The target is a YbgC/YbaW family acyl-CoA thioester hydrolase from Campylobacter, and the binder is a nanobody.

Target sequence: MRDFIYRVIIPPQAIDMHGHMNNVYYFTLMQEAAFAHSAAVGDTVEAQYKRGEIWLIRKNEAKYIKSAKLMDEIEIHTYTQTEGKATSCRYFEFKKDGELIATGKTEFVYIDLKTNRPKAIPAEIIALYS

Starting binder sequence: QVKLEESGGGLVQAGGSLRLSCAASERTFGRYPMAWFRQAPGAEREFVAVIHWFEDFAYYADSVKGRFTISRDNAKVTVYLQMNNLKREDTAVYFCAVDLLNSLGLDPNEFDYWGQGTQVTVSS

The two are predicted to dock like this:
């Protein structure tokens, strides 16, 4: 399953003093959407730890186009792309009523937990997100 | 000023139990992985347990699996470590830590804030 949609209603704790969603909260939602996609394909954080592996997050980026407000219904459209033997990027589009309001990107390194070093992403793991 | 404050350490006989607490002064820490590490005299800090907010999932070092339980109270932003059937090898300073980058790694370098530690001493 390559493409995933995560739906959320913006809660009070996400709102800053100006009445808009805090820019930092976009990173929280990116992580929630990524975890939900991973769970949907059977690659949960728990499953990764049991394999002795982890998708280590190295970088998060966000671009803000329009603000979001309390109780807004947001769709987060997300997918991953393998970049190298041990690296992948996840892309995010935040949409309110079909309109793009923000984008995001997370860079991952696939890590062997015993050595704490990069390792090649197993083909069966790549296939889960295809 | 942001603080992680551990409590609940002390002297206990082998086979006994202790419950450690780690209170965070920053409410947003409840959205990040929080972990316990320990350091025996002359040793490096070693991973003990971690709890994740999204999956409400806990993971343990092999040496403590089945004996220790990590839990959290999100309302108080407090993480607990229930330590049962304590062994002499569990003697260490126990540190609470938070992974603000959400890197999900278990190496000490992946954790950004640390408490001052609480001593646990297990006598024979």
């Amino acid at each position: 399953m390559r493409d995933f949609i995560y739906r959320v209603i913006i809660p009070p704790q996400a709102i800053d003093m100006h009445g808009h969603m805090n820019n930092v909260y976009y990173f929280t939602l990116m992580q929630e959407a990524a975890f939900a996609h991973s769970a949907a394909v059977g690659d949960t954080v728990e499953a990764q730890y049991k394999r002795g592996e982890i998708w280590l997050i190295r970088k998060n980026e966000a671009k803000y186009i329009k603000s979001a407000k309390l109780m807004d219904e947001i769709e987060i459209h997300t997918y991953t792309q393998t970049e190298g033997k041990a690296t992948s990027c996840r892309y995010f589009e935040f949409k309110k009523d079909g309109e793009l309001i923000a984008t995001g990107k997370t860079e991952f390194v696939y890590i062997d937990l015993k050595t704490n070093r990069p390792k090649a992403i197993p083909a069966e793991i790549i296939a889960l997100y295809s | 000023q942001v603080k992680l404050e551990e409590s609940g350490g002390g002297l206990v006989q082998a086979g006994g139990s202790l419950r450690l607490s780690c209170a965070a002064s920053e409410r947003t820490f409840g959205r990040y992985p929080m972990a316990w590490f320990r350091q025996a005299p002359g040793a490096e800090r070693e991973f003990v347990a971690v709890i994740h907010w999204f999956e409400d999932f806990a993971y343990y070092a092999d040496s403590v699996k089945g004996r220790f339980t990590i839990s959290r109270d999100n309302a108080k932003v407090t993480v607990y470590l229930q330590m049962n059937n304590l062994k002499r090898e569990d003697t260490a300073v126990y540190f609470c830590a938070v992974d603000l980058l959400n890197s999900l790694g278990l190496d000490p370098n992946e954790f950004d804030y640390w408490g001052q530690g609480t001593q646990v001493t297990v006598s024979s």

Every structure, contact and change in binding described here comes from a structure prediction model; none of it has been measured in an assay.

Counting straight along the binder chain, Gly105 sits in the CDR3 loop. What happens if the starting design takes the substitution G105D? Predicted affinity decreases sharply, and the starting design remains the running best. The glycine makes only slight contact with the target's Leu56, and with aspartate the model no longer settles on a placement it trusts. A likely reason is that aspartate brings bulk and a negative charge to a spot beside a greasy leucine.

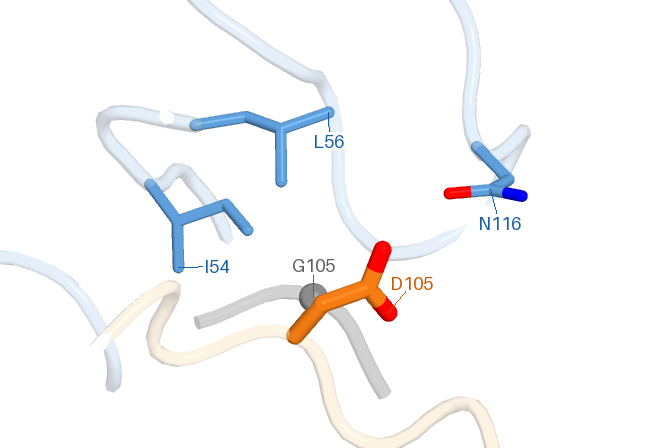
G105D in close-up, with the old residue gray, the new side chain orange and the target's Ile54, Leu56 and Asn116 blue. Dashes in these pictures mark polar contacts in a single prediction; only those that persist from model to model count as bonds in the text.

Now take two substitutions together on the starting design: E55V in CDR2 and L106V in CDR3. Does the pair help or hurt? It is predicted to impair binding, so the running best is unchanged. In that design, the side chain of Glu55 hydrogen-bonds to the backbone of the target's Val45, while Leu106 rests against the target's Leu113. The variant has no reliable pose in which to look for either contact. Valine cannot make Glu55's side-chain hydrogen bond, which may be part of the cost, but the pair leaves the two effects entangled.

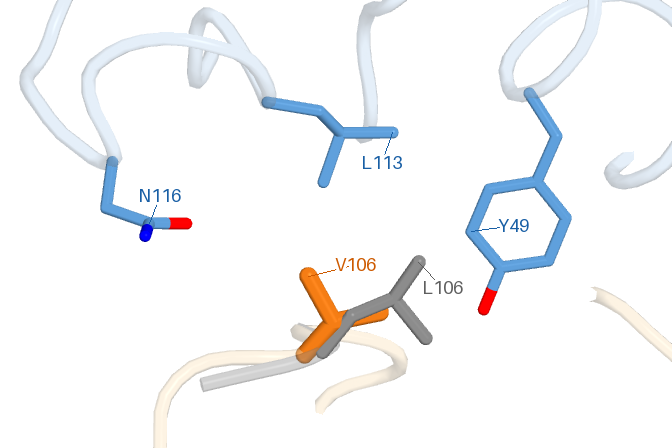
L106V in close-up, with the target's Tyr49, Leu113 and Asn116 drawn.

What would you expect from Y59E in CDR2 combined with D107L in CDR3? Computed binding goes down by a large margin, and the starting design is kept. Tyr59 of the binder sits against Tyr49 of the target, and Asp107 lies against the target's Asn116. Neither contact can be traced in the variant, whose predicted placement is uncertain. Glutamate has no aromatic ring to offer Tyr49, a plausible loss, though D107L may share the blame.

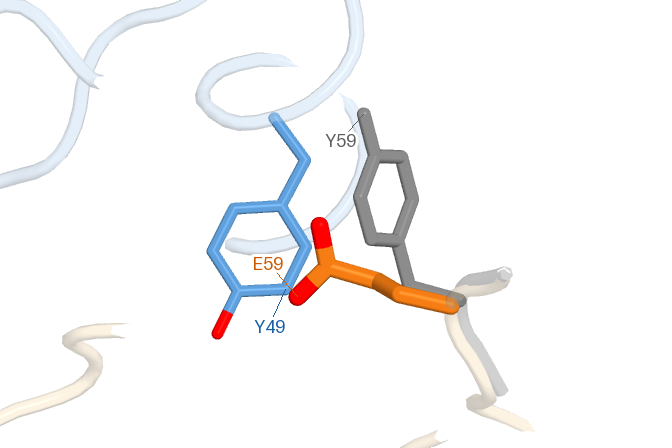
Y59E in close-up, the variant laid onto the earlier design's pose, with the target's Tyr49 drawn.

Suppose F57L in CDR2 and L104Y in CDR3 are made at once, again on the starting design. Which way does binding move? The pair is predicted to diminish binding strongly, and the running best stays put. Phe57 had covered the target's Glu46 and Tyr49. Leu104 had touched Phe35 and Ile54, and its backbone had hydrogen-bonded to Tyr49. The model is not confident where the variant docks. Tyrosine is larger than leucine and may be hard to fit at position 104, but the trial cannot separate that from the loss of Phe57's ring.

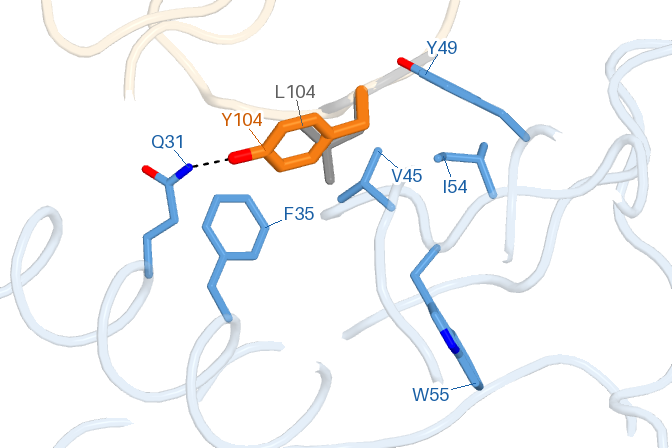
L104Y in close-up, with the target's Gln31, Phe35, Val45, Tyr49, Ile54 and Trp55 drawn.

L106V can also be paired with R31I, a substitution in CDR1. How does the starting design respond to that combination? Predicted affinity decreases, and the variant is set aside. Arg31 only grazes the target's Tyr25 and Thr28 here, whereas Leu106 has its fuller contact with Leu113. No dependable pose emerges to show what replaces them. Valine is shorter than leucine and may fill the space by Leu113 less well, an inference that neither pair containing L106V can isolate.

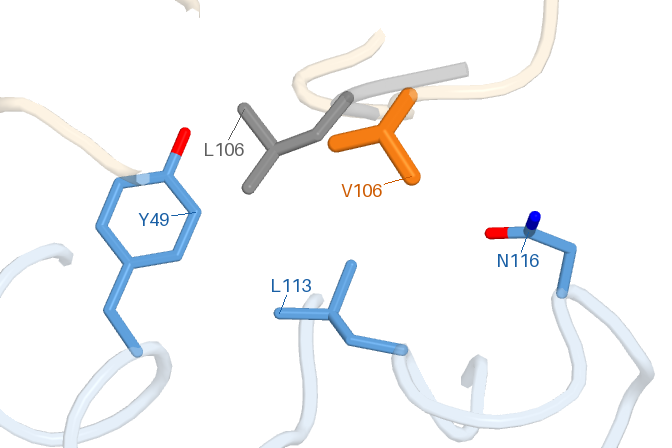
L106V in close-up, here from the pair with R31I, with the target's Tyr49, Leu113 and Asn116 drawn.

Next come H52F in CDR2 and L104G in CDR3, made together on the starting design. Would you keep them? Yes: the pair is predicted to improve binding, and both substitutions carry forward in the running best. His52 had hydrogen-bonded to the target's Tyr49 and rested against it; Phe52 gives up that hydrogen bond but covers both Val45 and Tyr49. Gly104 loses the leucine's contacts with Phe35 and Ile54 yet keeps the backbone hydrogen bond to Tyr49. Elsewhere, a backbone hydrogen bond between Ser103 and the target's Ile57 disappears, and Glu55 comes near the like-charged Glu46. The greasy, aromatic Phe52 probably suits its two neighbors, but the gain belongs to the pair.

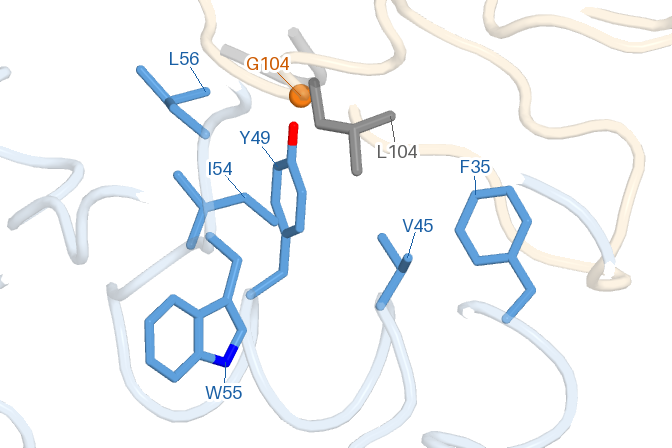
L104G in close-up, with the target's Phe35, Val45, Tyr49, Ile54, Trp55 and Leu56 drawn.

Can residues away from the target matter? Try G30S in CDR1 with L100G in CDR3 on this running best. Computed binding falls a long way, and the variant is dropped. Neither original residue has a steady contact with the target, and the variant's pose is too uncertain to interpret. The contacts therefore offer no explanation.

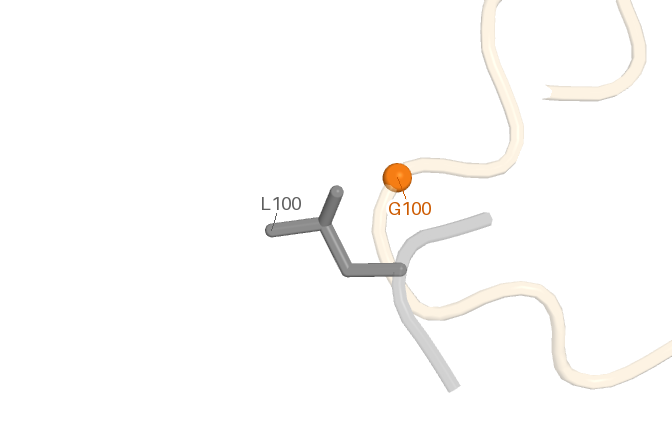
L100G in close-up, from the pair with G30S, with no target residue close enough to be drawn.

What if L100G is joined instead by D56N in CDR2? This variant is also predicted to impair binding, though by less, and the running best holds. Positions 56 and 100 lack steady target contacts both before and after. The model even adds some elsewhere: Trp53 against the target's Phe35, and backbone hydrogen bonds from Leu101 to Gln31 and from Ser103 to Ile57. More contacts do not mean stronger predicted binding here, and the list does not reveal why.

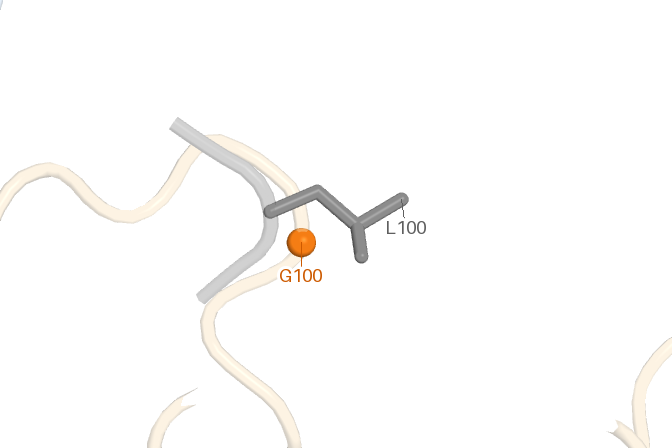
L100G in close-up, from the pair with D56N, with no target residue close enough to be drawn.

Position 52 can be returned to its original histidine. With F52H and D56G together in CDR2, what becomes of the running best? Predicted affinity decreases greatly, so Phe52 stays. That phenylalanine had been resting on the target's Val45 and Tyr49, while Asp56 had no steady contact. The variant's own placement is unclear. Histidine is more polar than phenylalanine and may suit Val45 less well, although D56G could also contribute.

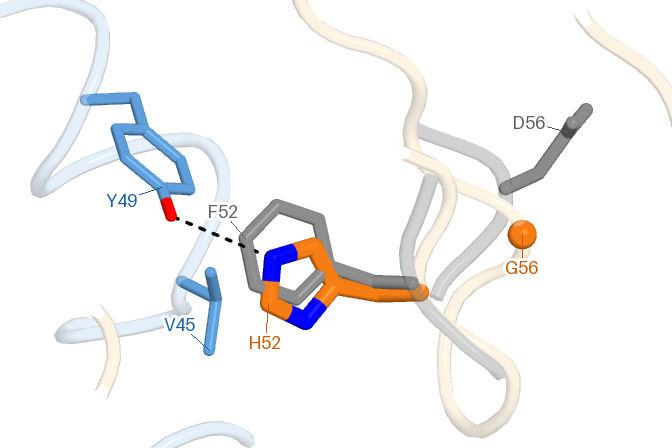
F52H and D56G in close-up, with the target's Val45 and Tyr49 drawn.

Consider two lysines: R31K in CDR1 and W53K in CDR2. Does the running best tolerate them? Together they are predicted to diminish binding, and neither is retained. Arg31 now forms a salt bridge, a pairing of opposite charges, with the target's Glu32, and its backbone hydrogen-bonds to Gln31. Trp53 also lies against Glu32. Since lysine is positively charged too, charge alone does not account for the result, and the model offers no trustworthy pose to clarify it.

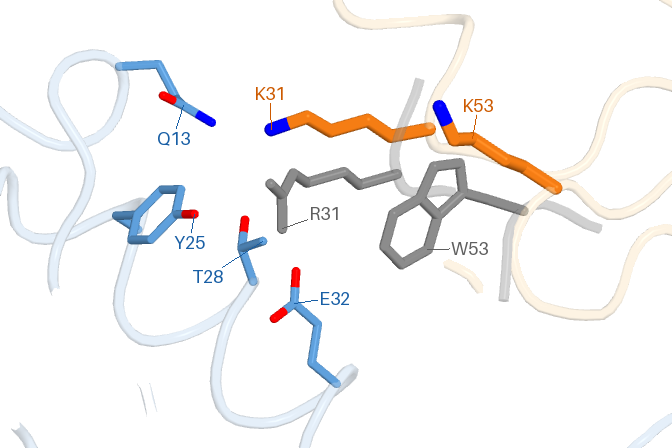
R31K and W53K in close-up, with the target's Gln13, Tyr25, Thr28 and Glu32 drawn.

Positions 59 and 107 can be changed differently, with Y59V in CDR2 and D107Y in CDR3. Where does that leave the running best? Unchanged, because the variant is predicted to impair binding severely. Tyr59 had been in contact with the target's Tyr49, and Asp107 had hydrogen-bonded to Asn116. Neither interaction can be confirmed in the variant. Valine, like glutamate before it, lacks an aromatic ring for Tyr49; that may matter, but D107Y changes at the same time.

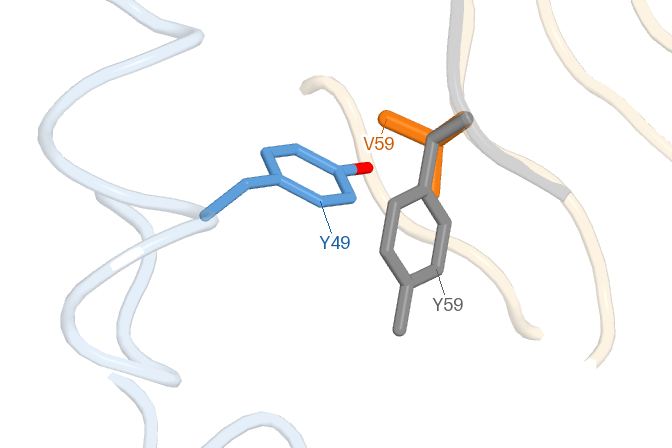
Y59V in close-up, the variant laid onto the earlier design's pose, with the target's Tyr49 drawn.

How about F52L in CDR2 together with L101W in CDR3? Computed binding goes down markedly, and the running best survives again. Phe52 is the residue covering the target's Val45 and Tyr49, while Leu101 makes only faint contact with Ile57. With the variant's position unresolved, its new contacts are unknown. Leucine is greasy but not aromatic, so a lost ring beside Tyr49 could be costly; the larger Trp101 could be as well.

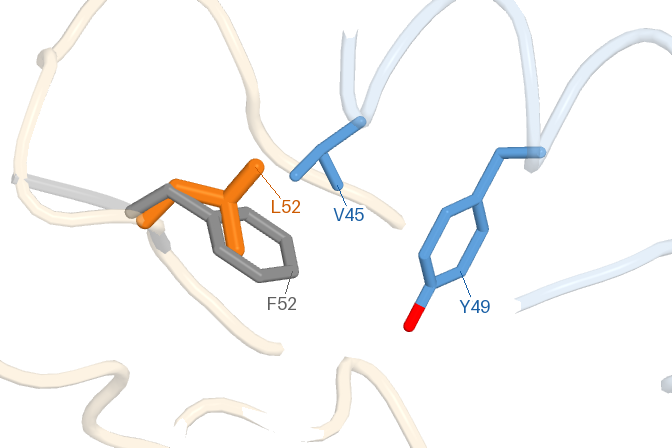
F52L in close-up, the variant laid onto the earlier design's pose, with the target's Val45 and Tyr49 drawn.

Now pair W53G in CDR2 with L100G in CDR3. Is the running best better with two glycines? Predicted affinity increases, and both substitutions join the running best. Trp53's contact with the target's Glu32 is gone, while position 100 remains without a steady contact. In exchange, Phe54 reaches Gln31, and backbone hydrogen bonds appear from Leu101 to Gln31 and from Ser103 to Ile57, although Ser103 no longer rests against Leu56. The new contacts may outweigh the lost tryptophan, but the credit remains shared.

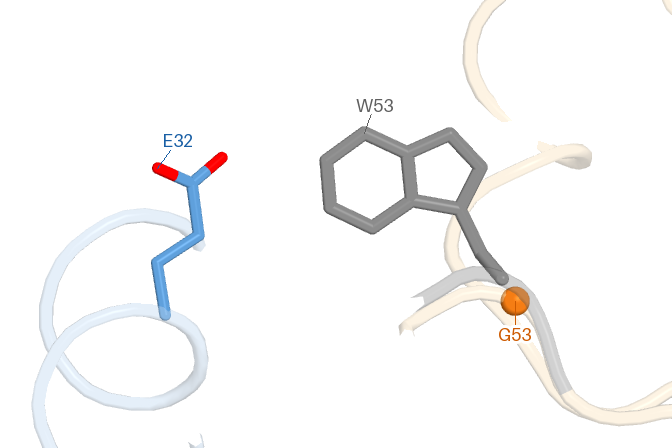
W53G in close-up, with the target's Glu32 drawn.

A single substitution, F57R, puts a positive charge in CDR2. What does it do? It is predicted to impair binding heavily, and the running best keeps Phe57. This ring covers the target's Val45, Glu46 and Tyr49, and no confident placement of the arginine variant replaces it. Arginine could in principle attract Glu46, so the result suggests that a greasy aromatic surface matters more here than opposite charge.

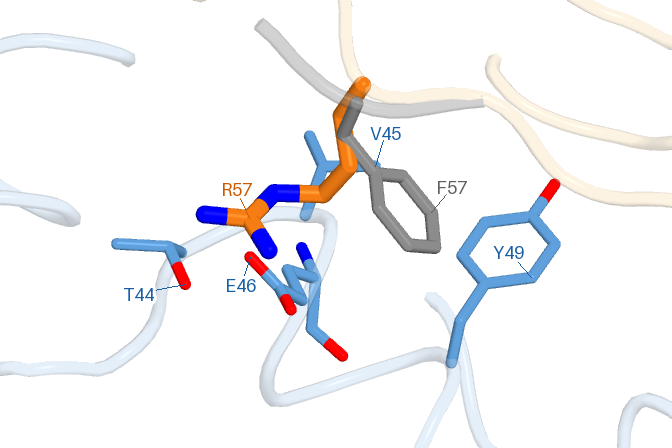
F57R in close-up, the variant laid onto the earlier design's pose, with the target's Thr44, Val45, Glu46 and Tyr49 drawn.

Glu55 lies close to a target residue of the same charge, Glu46. What follows from E55Y, made alone in CDR2? Predicted affinity decreases by a large amount, and the glutamate stays in the running best. Its side chain hydrogen-bonds to the backbone of both Val45 and Glu46, and it also touches Phe35 and Val45. The tyrosine variant has no pose firm enough to show substitutes. Those hydrogen bonds probably outweigh the unfavorable charge nearby.

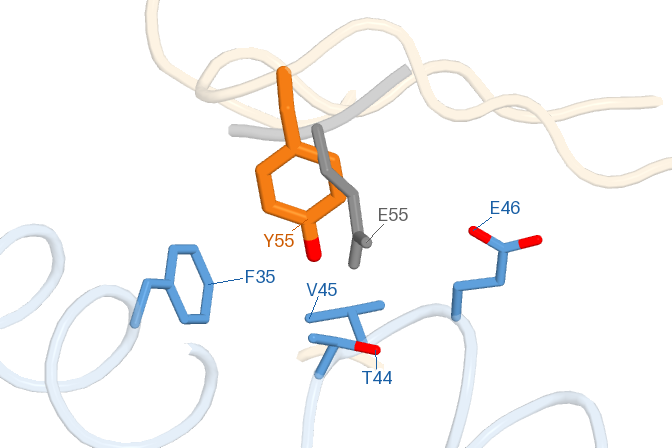
E55Y in close-up, with the target's Phe35, Thr44, Val45 and Glu46 drawn.

Finally, D99N changes one CDR3 residue that has no steady contact with the target. Can it matter? It is predicted to boost binding greatly, and Asn99 enters the running best. Position 99 still does not touch the target, but Val50 gains contact with Tyr49, Leu101 with Ile57, and Asn102 a backbone hydrogen bond to Gln31. Three contacts are lost: Phe54 with Gln31, and the backbone hydrogen bonds from Leu101 and Ser103. Removing a negative charge may act indirectly, but the contacts do not settle how.

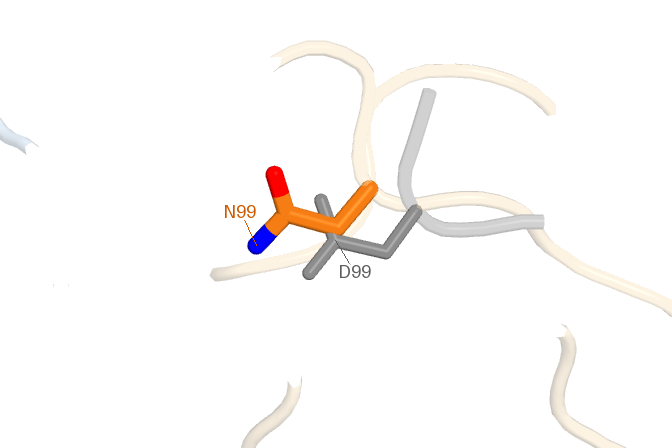
D99N in close-up, with no target residue close enough to be drawn.

The overall best is this last design, carrying H52F, L104G, W53G, L100G and D99N, with predicted affinity far above that of the starting design.

Final binder sequence: QVKLEESGGGLVQAGGSLRLSCAASERTFGRYPMAWFRQAPGAEREFVAVIFGFEDFAYYADSVKGRFTISRDNAKVTVYLQMNNLKREDTAVYFCAVNGLNSGGLDPNEFDYWGQGTQVTVSS

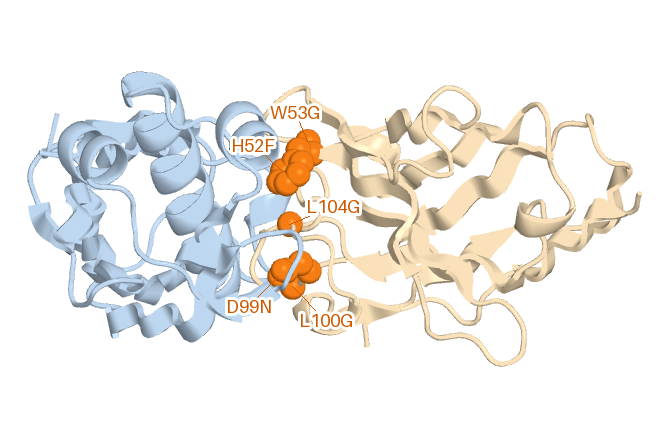
The whole final complex, with the target pale blue, the binder pale orange and the side chains that differ from the start shown as orange spheres.

What, then, do the predictions favor against this target? In CDR2, they favor aromatic side chains around the target's Val45 and Tyr49: Phe52, Phe57 and Tyr59. The evidence is clearest at 57, where arginine alone is harmful; the other replacements at these positions came in pairs. Between them, Glu55 should keep its side-chain hydrogen bonds to the target's backbone, despite Glu46 nearby.

In CDR3, position 105 favors glycine over a charged, bulkier aspartate. Glycine at 104 belongs to a favorable pair, and tyrosine there to an unfavorable one. Leu106 against Leu113 and Asp107 beside Asn116 look worth keeping, though their replacements were never tested alone. The salt bridges from Arg31 to Glu32 and from Glu110 to Arg58 also appear in the final model, but no trial isolates their value.

Away from direct contact, asparagine at 99 is favored on its own. Glycine at 100 appears in both favorable and unfavorable pairs, so its own effect remains open. The main things to avoid are losing the aromatic surface near Tyr49, replacing Glu55, and placing a charge at 105.